# Tuning a nanobody against a Streptomyces helix-turn-helix regulator

The target is a helix-turn-helix transcriptional regulator from Streptomyces, possibly just one domain of it: MTATVQPTLDGTISRNVRARRIARGWTQEEAGRYFGELTGAPWSNAVWSAAERQTRPRDWTATEIALLSRLFACQIGDLFQPETPIPTCPTCGQEVPR

The binder starts as this 126-residue nanobody: QVQLVESGGGLVQAGGSLRLSCAASGNLADINYAGWYRQTPGSQRELVATIFLLLGRFAGNTNYVDSVKGRFTISGDNAKNTVYLQMSSLKPEDTAVYYCNLEGFSLLTLRSLNYWGQGTQVTVSS

The target site combines helical residues, including Arg24, Tyr34, Glu37, Leu38, Arg70, Leu71 and Ile76, with loop residues such as Trp26, Ala73, Cys74 and Gln75. All three of the nanobody's binding loops, CDR1 to CDR3, reach it. Numbering runs sequentially along each chain, without an antibody scheme.

Every structure and binding outcome here is computed, not measured. Each variant adds one mutation to the best design so far and is compared with it.

## 1. Position 52

Mutating phenylalanine 52 to leucine in CDR2 leaves predicted binding essentially unchanged. The phenylalanine rests against the target's Trp26, Tyr34 and Leu71, while leucine reaches only the first two. A smaller hydrophobic side chain apparently does enough here, but with nothing gained, Phe52 stays.

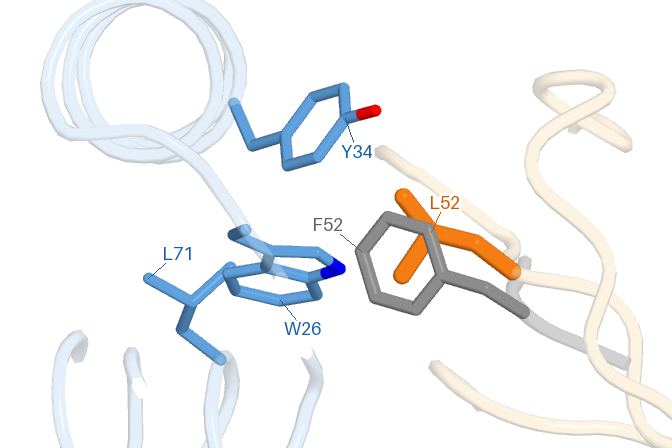
Phenylalanine 52 to leucine beside target Trp26, Tyr34 and Leu71, with the old side chain gray, the new one orange and target residues blue. The close-ups each come from a single predicted structure, whose polar contacts are dashed; some don't hold up in repeat predictions, and the text doesn't count them.

## 2. Position 105

With phenylalanine 105 to histidine in CDR3, predicted affinity falls sharply. Phe105 lies against the target's Ser69, Arg70 and Ile76, and its backbone hydrogen-bonds to Arg70. The histidine variant cannot be placed reliably, so its contacts are unknown. A smaller, more polar ring may suit this patch poorly.

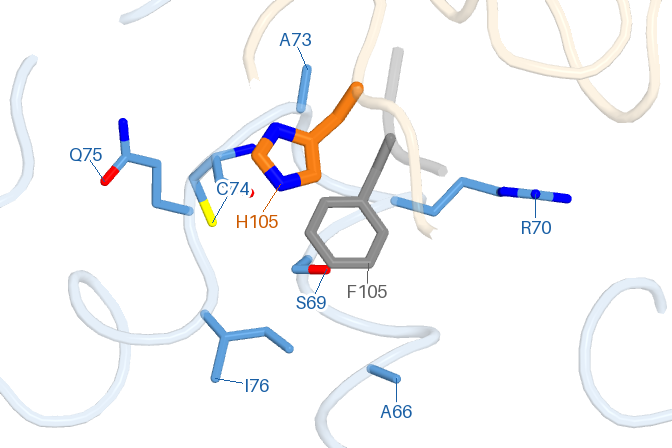
Phenylalanine 105 to histidine, with target residues including Ser69, Arg70 and Ile76.

## 3. Position 105

Changing phenylalanine 105 to serine also greatly reduces predicted binding, and again the pose is uncertain. Serine has little to offer in place of the ring's broad nonpolar surface, which probably helps anchor CDR3. Phe105 is retained.

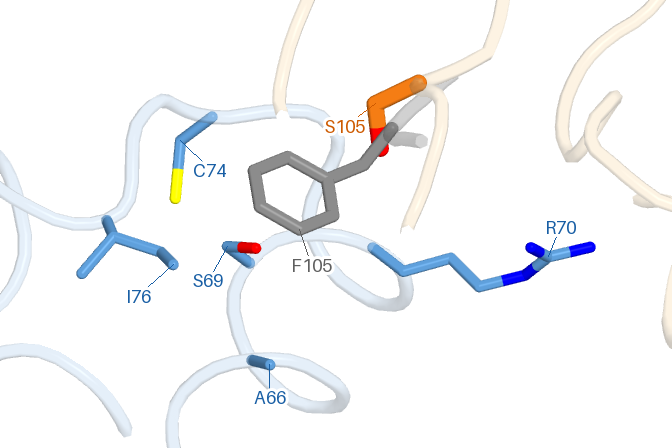
Phenylalanine 105 to serine, with target Ala66, Ser69, Arg70, Cys74 and Ile76.

## 4. Position 112

Serine 112 to alanine, in CDR3, improves predicted binding. Serine only grazes the target's Cys74 and Gln75. Alanine settles against both, and its backbone forms a hydrogen bond to Gln75. Shedding a hydroxyl, which is costly to bury without a partner, may let the two loops sit closer. The mutation is carried forward.

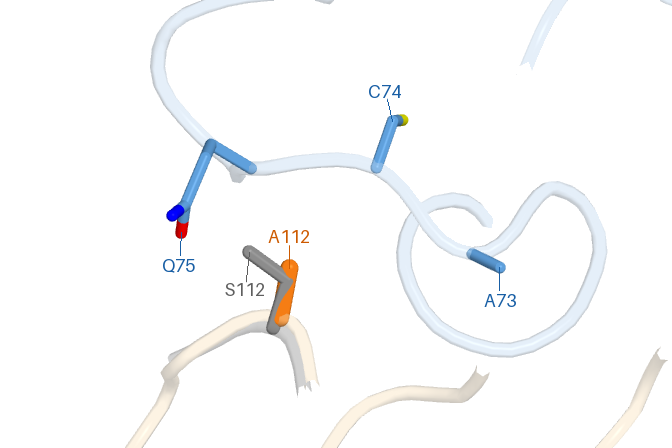
Serine 112 to alanine beside target Ala73, Cys74 and Gln75.

## 5. Position 55

Predicted affinity rises with leucine 55 to phenylalanine in CDR2. In the best design so far, the leucine just brushes the target's Glu37 and Leu38. The larger ring makes firm contact with Leu38, a natural hydrophobic partner.

Contacts also change elsewhere. The binder's Tyr33 meets target Leu71, its Asn63 meets target Arg24, and its Glu103 forms a salt bridge with that arginine. Meanwhile, binder Tyr33 loses its hydrogen bond to Arg24, and binder Leu54 leaves target Tyr34. The benefit may therefore extend beyond the ring itself. Phe55 is kept.

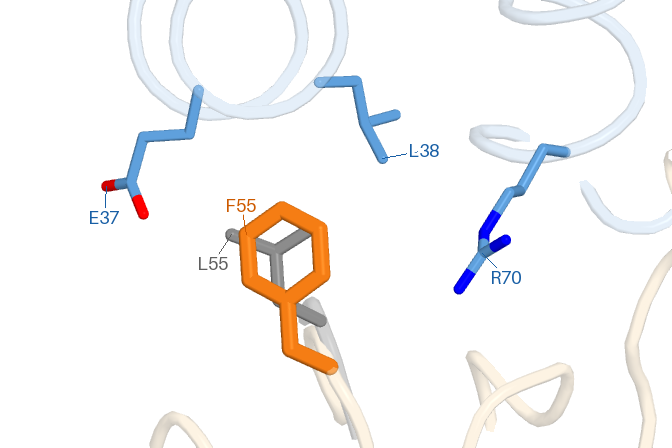
Leucine 55 to phenylalanine near target Glu37, Leu38 and Arg70.

## 6. Position 55

The phenylalanine 55 to proline variant underperforms badly in silico. Proline trades the packing against target Leu38 for glancing contact with Leu38 and Arg70, and its rigid ring may distort CDR2. The binder's Asn63 also loses target Arg24. A new hydrogen bond from binder Asn32 to target Arg70 and a salt bridge from binder Arg57 to target Glu37 evidently do not compensate.

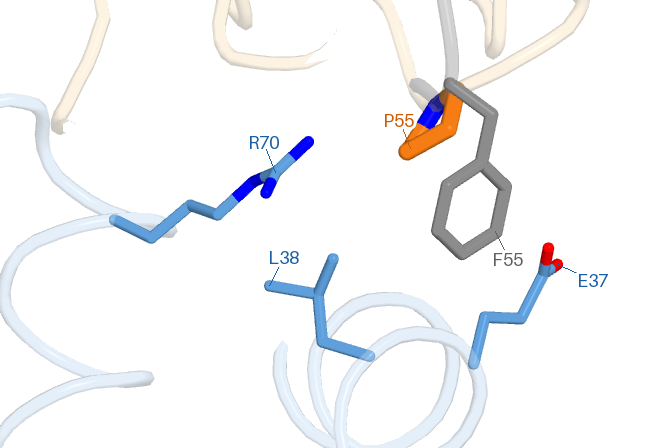
Phenylalanine 55 to proline near target Glu37, Leu38 and Arg70.

## 7. Position 105

Phenylalanine 105 to tyrosine reduces predicted binding, though less severely than histidine or serine did. Tyrosine keeps the contacts with target Ser69, Arg70 and Ile76 and adds Cys74, but the binder's Leu110 comes away from Ile76. The extra hydroxyl may disturb the local fit, in keeping with a preference for a wholly nonpolar ring. Phe105 stays.

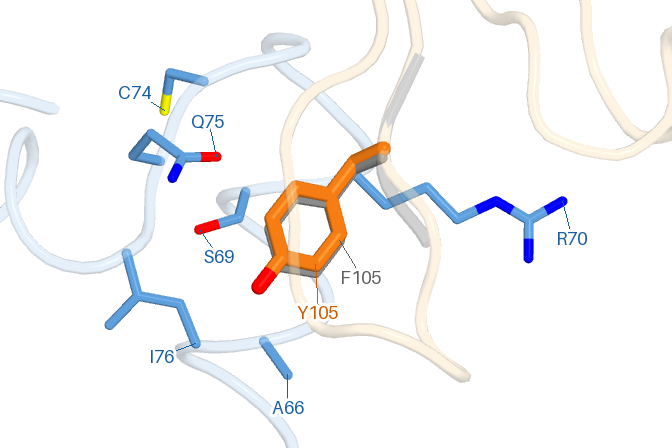
Phenylalanine 105 to tyrosine, with target residues including Ser69, Arg70, Cys74 and Ile76.

## 8. Position 55

Replacing phenylalanine 55 with glycine is expected to hurt binding. With no side chain, the position loses target Leu38 and makes no lasting contact. Alongside the leucine and proline results, this suggests that hydrophobic reach matters here, so Phe55 remains.

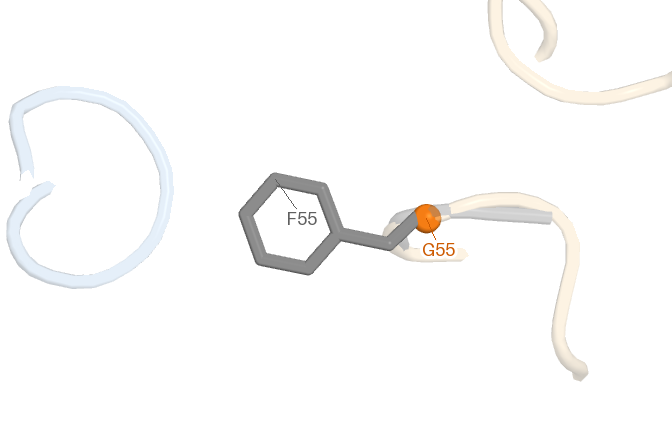
Phenylalanine 55 to glycine, with the old binder overlaid on the new pose and no target residue near enough to draw.

## 9. Position 32

Asparagine 32 to serine, in CDR1, outperforms the best design so far in silico. Asparagine simply leans on the target's Arg70, whereas serine hydrogen-bonds to that residue's backbone. The shorter side chain seems to put its polar group at a more useful distance. Ser32 joins Phe55 and Ala112 in the design.

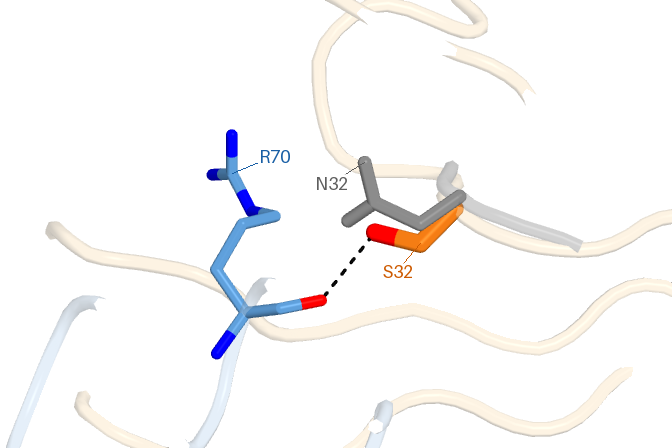
Asparagine 32 to serine beside target Arg70.

## 10. Position 106

Predicted binding holds steady with serine 106 to aspartate in CDR3. Serine makes marginal contact with target Arg70, and aspartate makes no consistent contact at all. Placing a negative charge near an arginine does not guarantee a salt bridge. Ser106 stays.

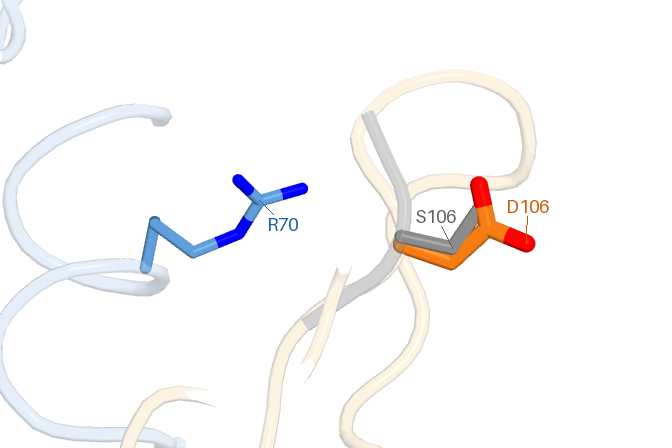
Serine 106 to aspartate near target Arg70, with the old binder overlaid on the new pose.

## 11. Position 30

Aspartate 30 to alanine, in CDR1, makes little difference to predicted affinity. The salt bridge with target Arg70 disappears, leaving only a faint touch. That bridge may be worth little, since charged groups give up favorable interactions with water in order to pair. Without an improvement, Asp30 is retained.

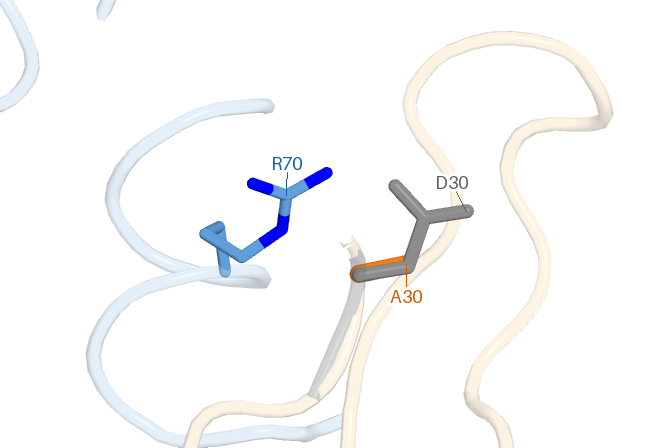
Aspartate 30 to alanine near target Arg70, with the old binder overlaid on the new pose.

## 12. Position 110

Swapping leucine 110 for isoleucine in CDR3 leaves predicted binding about where it was. Both side chains sit against the target's Ile76. They are similar in size and hydrophobicity, and the contact seems indifferent to their branching. Leu110 stays.

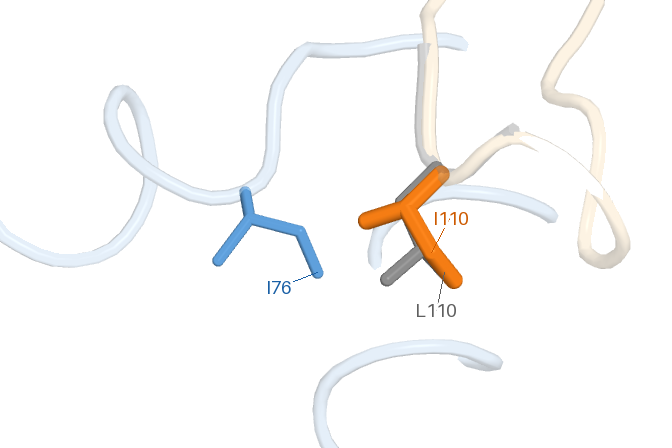
Leucine 110 to isoleucine against target Ile76.

## 13. Position 111

The arginine 111 to tyrosine variant performs on a par with the best design so far in silico. Either side chain at this CDR3 position only skims the target's Gln75, so exchanging a positive charge for an aromatic ring adds no real packing. The mutation is not adopted.

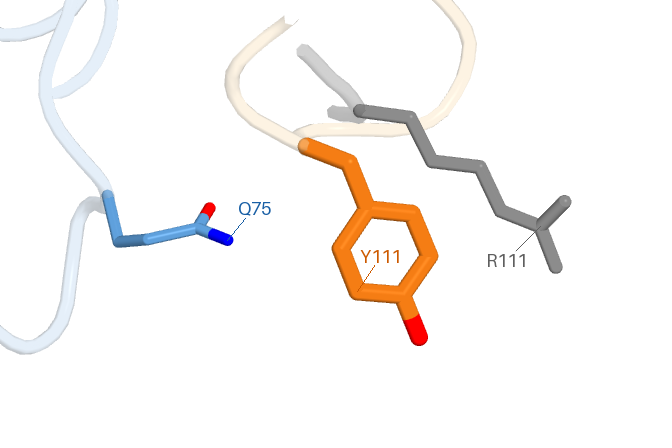
Arginine 111 to tyrosine near target Gln75.

## 14. Position 111

Predicted affinity is likewise unchanged by arginine 111 to leucine, which keeps the same slight contact with target Gln75. Three very different side chains behave alike, suggesting that this position is peripheral. Arg111 remains.

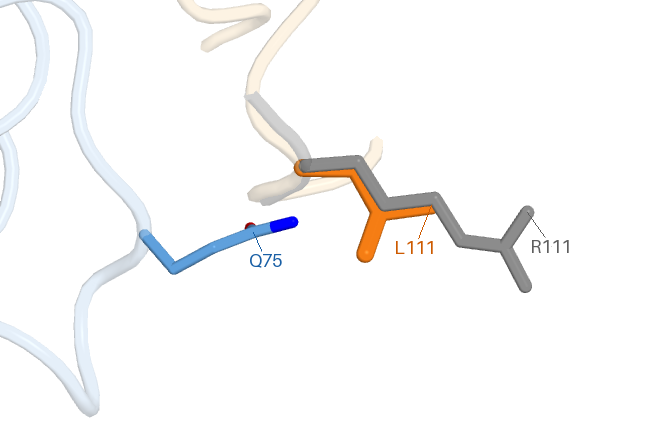
Arginine 111 to leucine near target Gln75.

## 15. Position 30

Aspartate 30 to isoleucine is expected neither to help nor to hurt. Isoleucine nestles against target Arg70 in place of the salt bridge. Since alanine does about as well with hardly any contact, neither interaction appears to count for much. Asp30 stays.

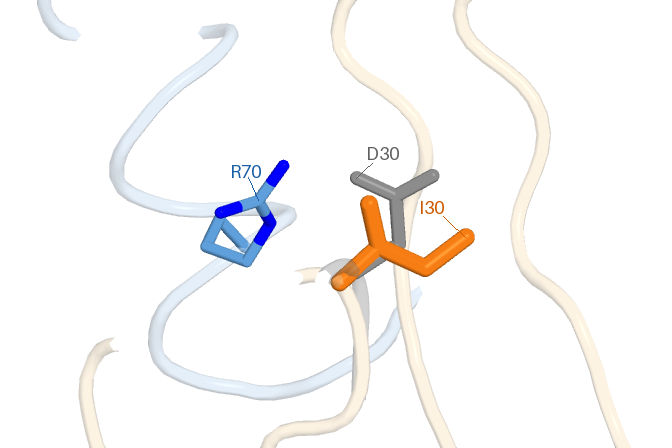
Aspartate 30 to isoleucine beside target Arg70.

## 16. Position 52

With phenylalanine 52 to tryptophan, predicted binding is reduced. The larger ring still touches the target's Tyr34 and Leu71 but loses Trp26. Leucine, which was tolerated in the starting design, kept Trp26 and lost Leu71. The Trp26 contact may thus be the more valuable one, or tryptophan may simply be too bulky. Phe52 is kept.

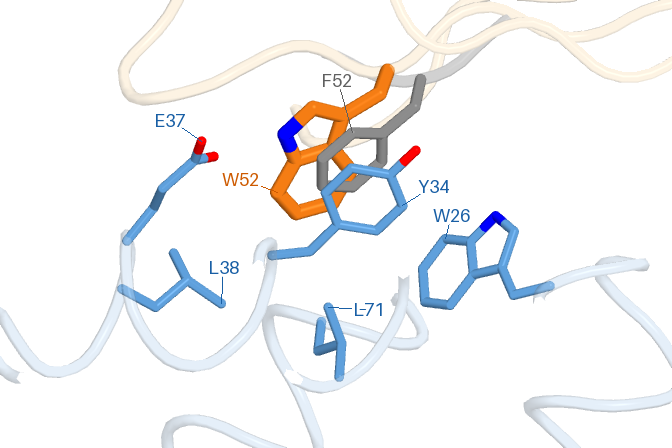
Phenylalanine 52 to tryptophan among target Trp26, Tyr34, Glu37, Leu38 and Leu71.

## 17. Position 103

Predicted affinity falls steeply with glutamate 103 to tryptophan in CDR3. The salt bridge to target Arg24 is lost. Tryptophan instead lies against target Ala73 and hydrogen-bonds to its backbone, and the nanobody shifts position. Binder Tyr33 regains its hydrogen bond to Arg24, but binder Asn61 leaves target Tyr34 and binder Ala112 leaves target Cys74. The lost charge, the added bulk or both could be responsible. Glu103 stays.

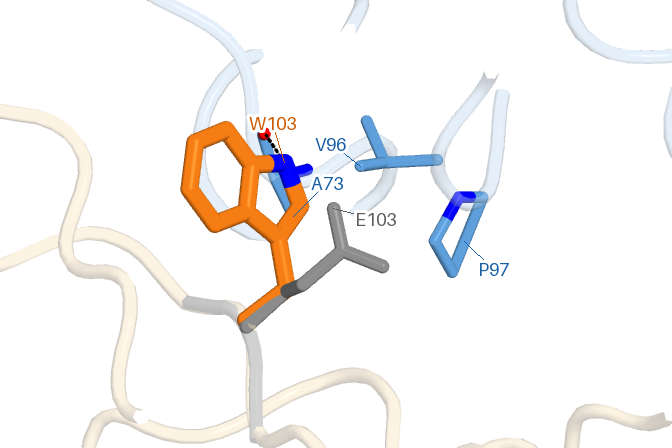
Glutamate 103 to tryptophan near target Ala73, Val96 and Pro97, with the old binder overlaid on the new pose.

## The resulting design

The best design overall is variant 9, which combines serine 112 to alanine, leucine 55 to phenylalanine and asparagine 32 to serine. It far outperforms the starting nanobody in silico, and its interface is predicted with confidence.

Its sequence is: QVQLVESGGGLVQAGGSLRLSCAASGNLADISYAGWYRQTPGSQRELVATIFLLFGRFAGNTNYVDSVKGRFTISGDNAKNTVYLQMSSLKPEDTAVYYCNLEGFSLLTLRALNYWGQGTQVTVSS

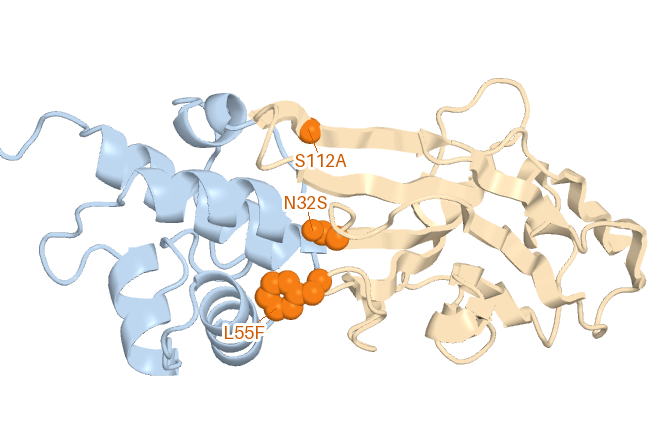
The whole final complex, with the target pale blue, the binder pale orange and the side chains that differ from the start as orange spheres.

## What this target wants

The predictions favor nonpolar side chains of the right size at three binder positions. Phenylalanine is preferred at 105, against the target's Ala66, Ser69, Arg70 and Ile76, and at 55, against Glu37 and Leu38. Position 52 accepts phenylalanine or leucine beside target Trp26 and Tyr34. The binder's Tyr33, Leu54 and Leu107 add further packing, although no variant tests them.

Small residues are favored at binder positions 32 and 112, where serine hydrogen-bonds to the backbone of target Arg70 and alanine fits against target Cys74 and Gln75. The binder's Glu103, paired with target Arg24, looks worth keeping. Position 110 takes leucine or isoleucine, and positions 30, 106 and 111 tolerate the mutations tried without any predicted gain.

The predictions argue against polar groups at 105, proline or glycine at 55, and tryptophan at 52 or 103.